Target, a SnoaL-like domain-containing protein from Sphingomonadaceae (possibly just one domain of it): MSLEGNKKVALEFFDAVASGDTARMGALMTDDATWWVIPSTVFSGLHQKNDFLAIVPQLFAEADGPFTFRFDDITAENNRVAITAKGHILMKSGKAYSSDYHFLLFFRDGKISAGKEYMDSAHVGEVFGFPEATVAA

Starting design, a 78-residue minibinder: SMSIPDYFRSPEGRKMIREYLKKFKEEKGKDFSKEEVRKEAVREFLLENLDILNSKLLRQFMFQVLLNIFEEVLKELQ

Folding the sequences together gives this model.
């Protein structure tokens, strides 16, 4: 898969995320894909593909409107695509979530084999709450 | 096909939570004005009713969702 092909898959993946289309998200990922989220949030950690995909409908159930992405920069090198983006969603709680993102995506055979997600972790805490150690186990 | 949050926000789910909170108060004798008591009630509810959740990610998110719903229901019971 070419560098431009990997960029196209990355953009298609985030269009699927924004629409909550977990079947399409899964089709763009390898079977063994992982997803990592920056520490100190309720979403933090290294997740296997199916655990990552399972959160999407639960998260969207708490939304009061669409999740929108605006992509600022996209760069590809070797098997990687790096994206800067802005995301926004209004929650049923009445809180608005807006974050600047960095995503580093890894590709194998034209599919995402791993993702690293960085965002405004303090704002995630404000909107979604903070991790509870007693439910982690 | 209803998501877990949608179920607990439905009239049936909210009724289940109201009954649980009344039972919890009767059995524990604790004051829901304290955040730690609300969290204790959510933790026990999660373990008793959603112990099948085998994902750390899903459990953390669902704890937060349930805490919000419990707080809404508690306001209704005022």
């Amino acid at each position: 898969m070419s560098l431009e092909g990997n960029k196209k898959v990355a953009l298609e993946f985030f269009d699927a995320v924004a629409s909550g289309d977990t079947a399409r998200m899964g089709a763009l990922m390898t079977d063994d894909a992982t997803w990592w989220v920056i520490p100190s949030t309720v979403f933090s950690g290294l997740h296997q593909k199916n655990d990552f995909l399972a959160i999407v409908p639960q998260l969207f159930a708490e939304a009061d409107g669409p999740f929108t992405f605006r992509f600022d920069d996209i760069t590809a090198e070797n098997n990687r695509v790096a994206i800067t983006a802005k995301g926004h969603i209004l929650m049923k709680s009445g809180k608005a979530y807006s974050s600047d993102y960095h995503f580093l995506l890894f590709f194998r055979d034209g599919k995402i084999s791993a993702g690293k997600e960085y965002m405004d972790s303090a704002h995630v805490g404000e909107v979604f709450g903070f991790p509870e150690a007693t439910v982690a186990a | 096909s209803m998501s877990i949050p949608d179920y607990f926000r439905s009239p049936e789910g909210r009724k289940m939570i109201r009954e649980y909170l009344k039972k919890f108060k009767e059995e524990k004798g604790k004051d829901f004005s304290k955040e730690e008591v609300r969290k204790e009630a959510v933790r026990e509810f999660l373990l008793e009713n959603l112990d099948i959740l085998n994902s750390k990610l899903l459990r953390q998110f669902m704890f937060q969702v349930l805490l919000n719903i419990f707080e809404e229901v508690l306001k209704e019971l005022q």

The binder's fourth helix lies across a largely hydrophobic patch formed by target Val42, Phe43, Ile55 and Leu59. Its first helix meets target Gln58, Ala61 and Glu62, while its third and fourth helices share the target loop around Glu132. All structures and binding outcomes here come from computational prediction, not measurement. Each variant is built on and compared with the parent sequence, meaning the best design so far.

Is changing binder proline 5 to threonine, lysine 39 to arginine, arginine 59 to tyrosine and glutamine 60 to aspartate predicted to help or harm binding? Harm. Binder Arg59 and Gln60 hydrogen-bond to the backbone of target Val135 and Glu132, respectively, whereas Tyr59 has no lasting contact and Asp60 only grazes target Val42. Binder Thr5 gains a hydrogen bond to target Glu62, and Arg39 keeps the salt bridge to target Glu132. A looser hold on the loop may explain the loss, though no edit is isolated.

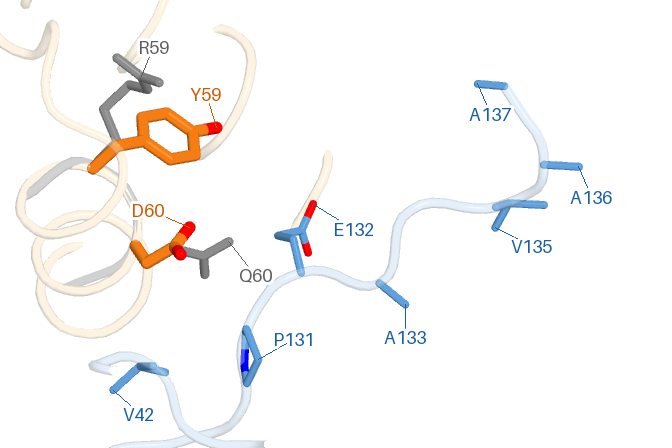
Glutamine 60 to aspartate and arginine 59 to tyrosine, with old side chains gray, new ones orange, and target residues including Val42, Glu132 and Val135 blue. Dashes in these pictures mark polar contacts in a single prediction; a bond that most other predictions lack is treated as absent in the text.

If leucine 57 to glutamate and phenylalanine 61 to tyrosine go into the binder, is the modelled complex more or less stable? Much less stable. In the parent sequence, both residues rest against target Phe43 and Ile55. The variant cannot be placed reliably, so its contacts are unknown, but burying a charge and a hydroxyl on this greasy surface is probably costly.

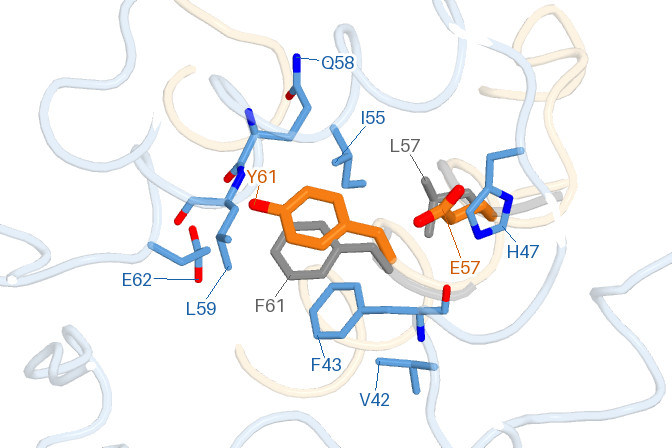
Phenylalanine 61 to tyrosine and leucine 57 to glutamate, overlaid on the parent sequence's pose beside target Phe43, His47, Ile55 and Leu59.

Up, down or flat: where does predicted binding go with binder isoleucine 4 to threonine and proline 5 to leucine? Down. Binder Thr4 loses the backbone hydrogen bond that Ile4 makes to target Gln58, and Leu5 touches target Glu62 but gives up proline's contact with target Ala61. Either edit could unsettle the start of the first helix.

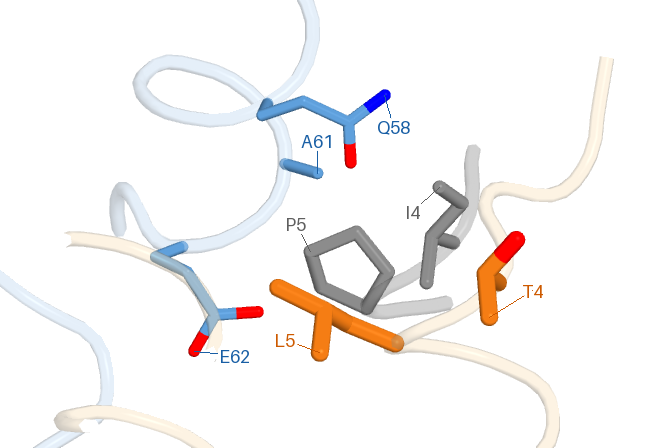
Proline 5 to leucine and isoleucine 4 to threonine, with target Gln58, Ala61 and Glu62.

Should we expect help or harm from changing binder lysine 39 to alanine, lysine 56 to arginine, leucine 57 to lysine and glutamine 60 to tyrosine? Severe harm to predicted binding. No dependable arrangement of the complex emerges. Binder Ala39 cannot keep the salt bridge to target Glu132, and Lys57 brings a charge to where leucine meets target Phe43 and Ile55. Both are plausible causes, but the four edits cannot be separated.

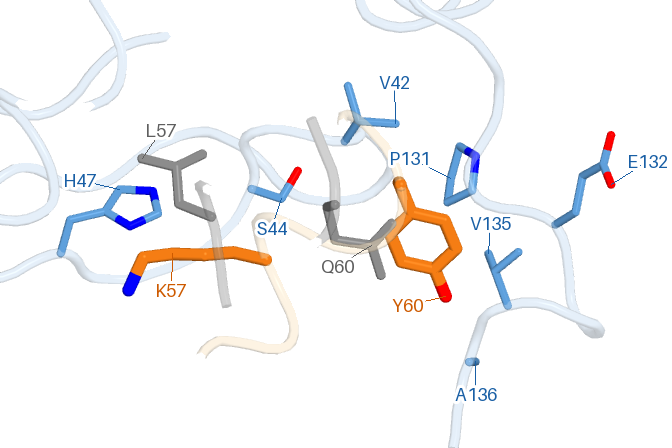
Glutamine 60 to tyrosine and leucine 57 to lysine, near target Val42, His47 and Glu132.

With binder glutamine 60 to arginine alone, is the computed complex more or less stable? About equally stable. Binder Gln60 lies against target Val42, Pro131, Glu132 and Val135, while Arg60 instead hydrogen-bonds to the backbone of target Ser44. A long polar side chain can apparently compensate by finding another partner. The edit is not kept.

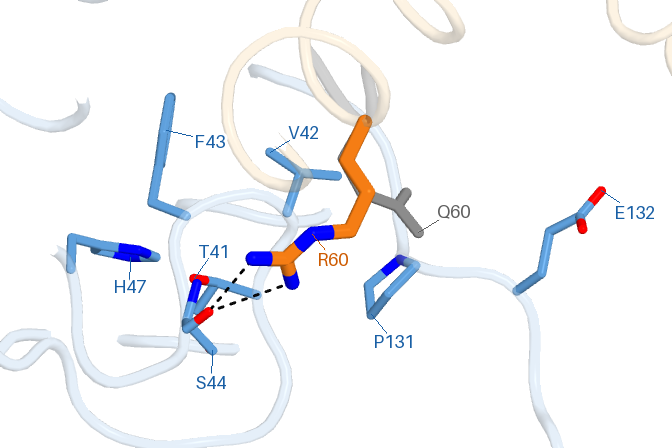
Glutamine 60 to arginine, among target Val42, Ser44, Pro131 and Glu132.

Do binder serine 3 to glutamine and valine 65 to lysine send predicted binding up or down, or leave it flat? Sharply down. In the parent sequence, Ser3 only brushes the target and Val65 sits against target Glu62. Lysine might seem a natural partner for glutamate, yet the variant has no trustworthy placement. Crowding at binder position 65 is one possible reason, though Gln3 may contribute.

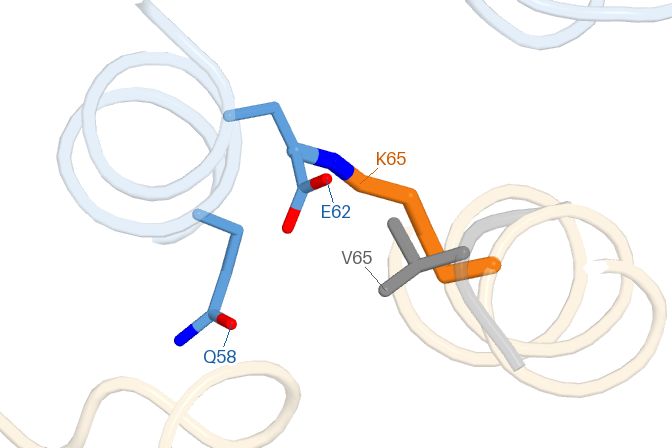
Valine 65 to lysine, beside target Gln58 and Glu62.

Does changing binder asparagine 49 to histidine and leucine 57 to alanine help or harm modelled binding? It harms it. Binder position 49 has no consistent contact either way. Ala57 still reaches target Phe43 and Ile55 but loses target His47, while binder Phe61 loses target Ile55 and binder Gln64 loses target Val42. Alanine seems too small to seat this helix fully.

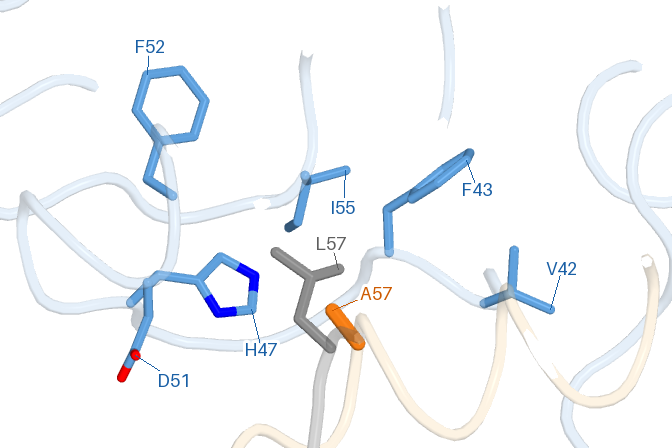
Leucine 57 to alanine, facing target Phe43, His47 and Ile55.

If glutamine 64 to glutamate enters the binder, is the predicted complex more or less stable? Far less stable. Binder Gln64 touches target Val42 and Gly129 and hydrogen-bonds to the backbone of target Phe130. Glu64 retains only the Gly129 contact. Glutamate has much the same shape but cannot donate a hydrogen bond, so it probably leaves an unpaired charge near backbone oxygens.

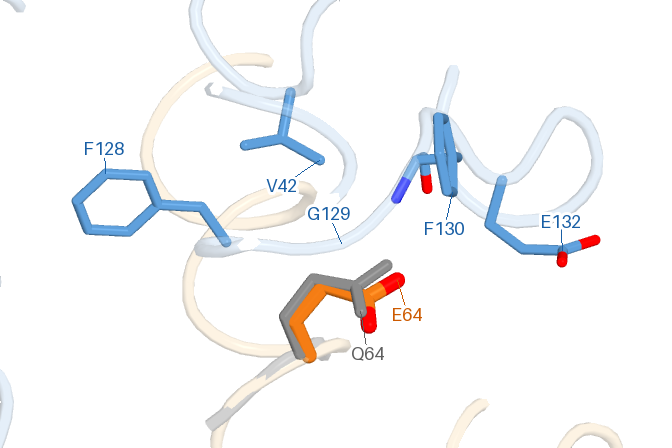
Glutamine 64 to glutamate, with target Val42, Gly129 and Phe130.

Up, down or flat: how does binder glutamine 64 to valine affect computed binding? Flat. Binder Val64 also lacks the hydrogen bond, but it keeps target Val42 and Gly129 and adds target Phe128, while binder Arg43 gains a salt bridge to target Glu132. The bond thus appears replaceable, suggesting that charge is glutamate's main problem here. The parent sequence stays unchanged.

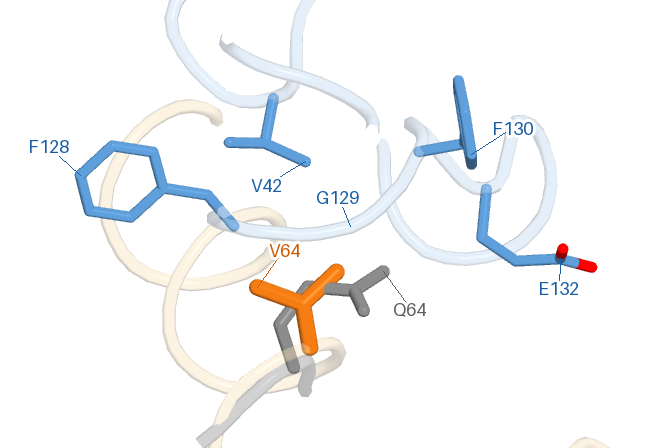
Glutamine 64 to valine, with target Val42, Phe128 and Gly129.

Are binder glutamine 60 to isoleucine and phenylalanine 61 to leucine predicted to help or harm binding? They harm it greatly. The ring of binder Phe61 spans target Phe43, Ile55, Gln58, Leu59 and Glu62. Leucine may not fill that space, and isoleucine's side chain cannot hydrogen-bond to the target loop. With the variant's placement uncertain, neither explanation can be checked.

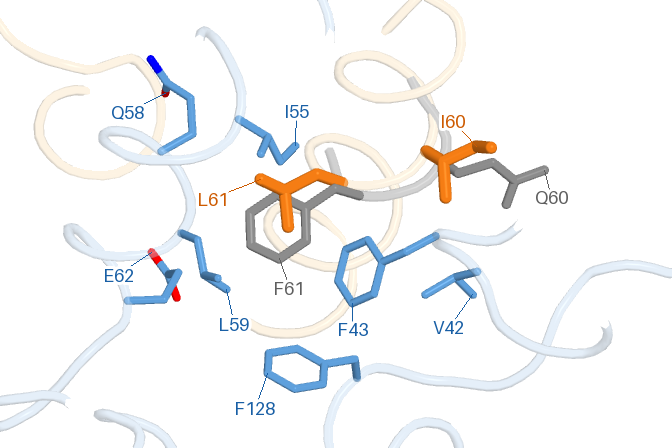
Phenylalanine 61 to leucine and glutamine 60 to isoleucine, near target Val42, Phe43, Ile55 and Leu59.

Would binder aspartate 6 to serine and leucine 58 to arginine make the modelled complex more or less stable? Much less stable. Binder Ser6 gives up a salt bridge to target Lys92, and Arg58 trades packing against target Ile55 for a salt bridge to target Asp51. Binder Ile4 also loses its hydrogen bond to target Gln58. The new charge pair apparently does not repay these losses.

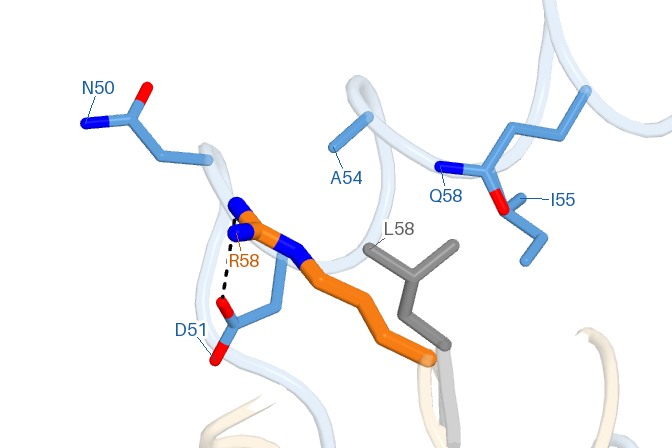
Leucine 58 to arginine, beside target Asp51, Ile55 and Gln58.

Is predicted binding up, down or flat after binder arginine 9 to methionine, leucine 58 to methionine, glutamine 60 to threonine and phenylalanine 63 to leucine? Steeply down. In the parent sequence, Arg9 pairs with target Glu62, Leu58 meets target Ile55, and Gln60 and Phe63 lean on target Glu132 and Val135. The variant yields no reliable contacts to show which disturbance matters most.

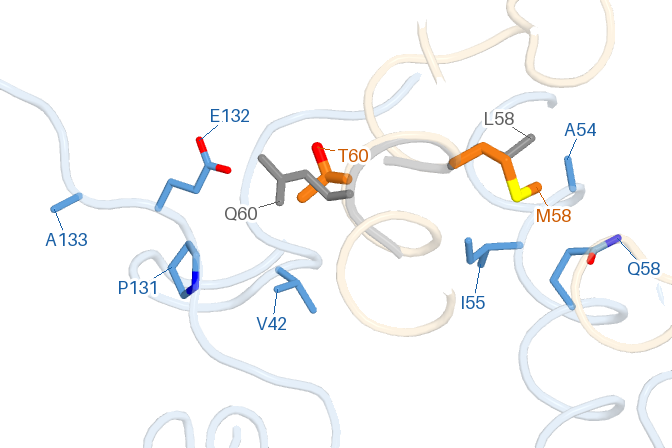
Glutamine 60 to threonine and leucine 58 to methionine, with target Val42, Ile55 and Glu132.

Does binder isoleucine 4 to leucine help or harm computed binding? It helps. Binder Leu4 keeps the backbone hydrogen bond to target Gln58 and now also packs against that residue, while binder Met62 loses its contact there. Moving the side chain's branch away from the backbone probably improves the fit. This variant becomes the parent sequence.

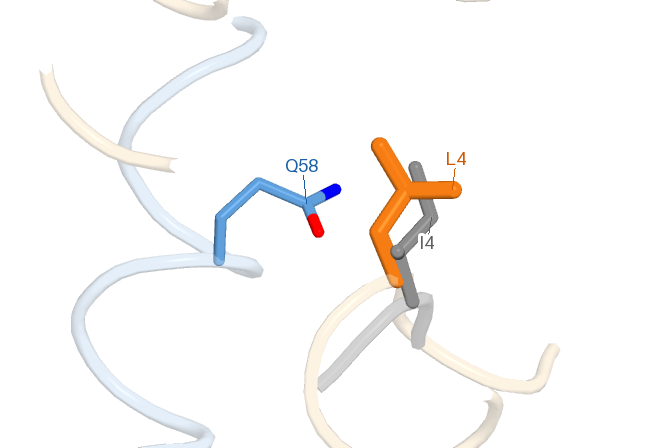
Isoleucine 4 to leucine, next to target Gln58.

If serine 3 to proline and leucine 57 to methionine go into the binder, is the predicted complex more or less stable? More stable. Binder Pro3 settles against target Ala61, which serine only skims, and Met57 keeps leucine's contacts with target Phe43, His47 and Ile55. Proline may stiffen the approach to the first helix, and flexible methionine may fit the patch better, but their effects are not separated. Both edits are carried forward.

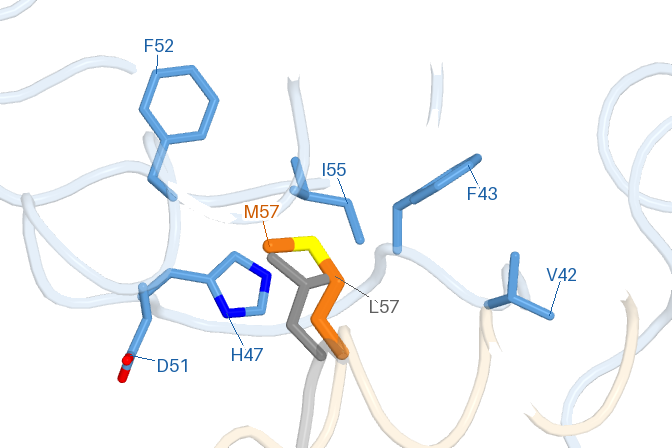
Leucine 57 to methionine, facing target Phe43, His47 and Ile55.

Up, down or flat: what do binder methionine 2 to glutamate and phenylalanine 32 to proline do to modelled binding? Flat. Both positions lie in binder loops and make no persistent target contact before or after, which probably explains the indifference. Neither edit is kept.

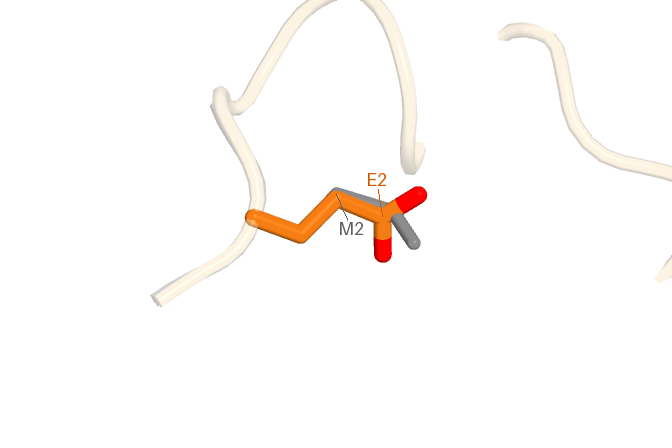
Methionine 2 to glutamate, with no target residue close enough to draw.

Do binder aspartate 6 to valine, tyrosine 20 to histidine, serine 55 to threonine and glutamine 60 to glutamate help or harm predicted binding? They help, and all four are kept. Binder Glu60 preserves the hydrogen bond to the backbone of target Glu132 and adds one to that of target Ala133. Binder Arg43 gains a salt bridge and a backbone hydrogen bond with target Glu132, although binder positions 60 and 63 let go of target Val135. Binder Thr55 still touches target Asp51, His20 has no regular contact, and Val6 forfeits the salt bridge to target Lys92. A better hold on the loop is a plausible reason, but no single edit can take the credit.

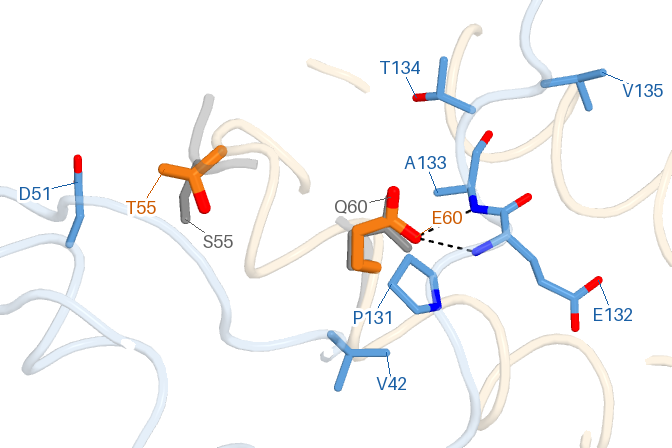
Glutamine 60 to glutamate and serine 55 to threonine, with target Val42, Asp51, Glu132 and Ala133.

That variant is the best design overall, predicted to bind far better than the start and with a confidently modelled interface: SMPLPVYFRSPEGRKMIREHLKKFKEEKGKDFSKEEVRKEAVREFLLENLDILNTKMLREFMFQVLLNIFEEVLKELQ

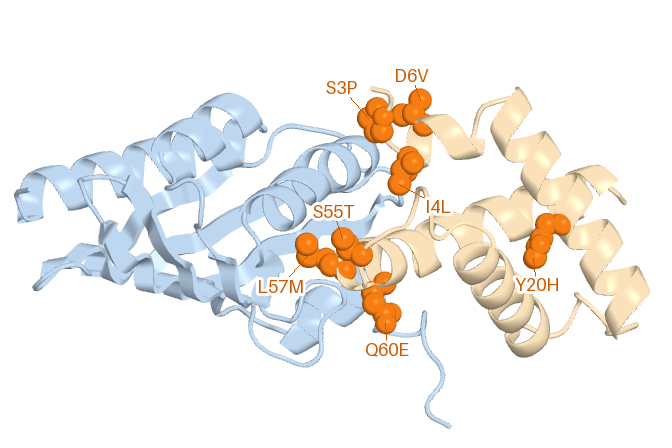
The whole final complex, with the target pale blue, the binder pale orange and side chains that differ from the start as orange spheres.

Against this target, the predictions favor a hydrophobic center on the binder's fourth helix. That means phenylalanine at 61 and methionine or leucine at 57 over target Phe43 and Ile55, supported by Leu58 and Val65. At the start of the binder, they favor Pro3, Leu4 and Pro5 against target Gln58, Ala61 and Glu62, with Leu4 the only gain traced to a single edit.

For the target loop around Glu132, they favor positive side chains at binder positions 39 and 43, packing from Phe63, and a long polar residue at 60 that can reach the target backbone. Glutamate fills that role in the best design, while glutamine and arginine perform about alike. Binder position 64 accepts glutamine or valine, and the salt bridge from position 6 appears dispensable.

The clearest thing to avoid is glutamate at binder position 64. Variants with several edits also argue against a charged or very small residue at 57, a positive charge at 58 or 65, and replacing Phe61. The predictions give little reason to trade hydrophobic packing for a possible salt bridge, even with an acidic target residue nearby.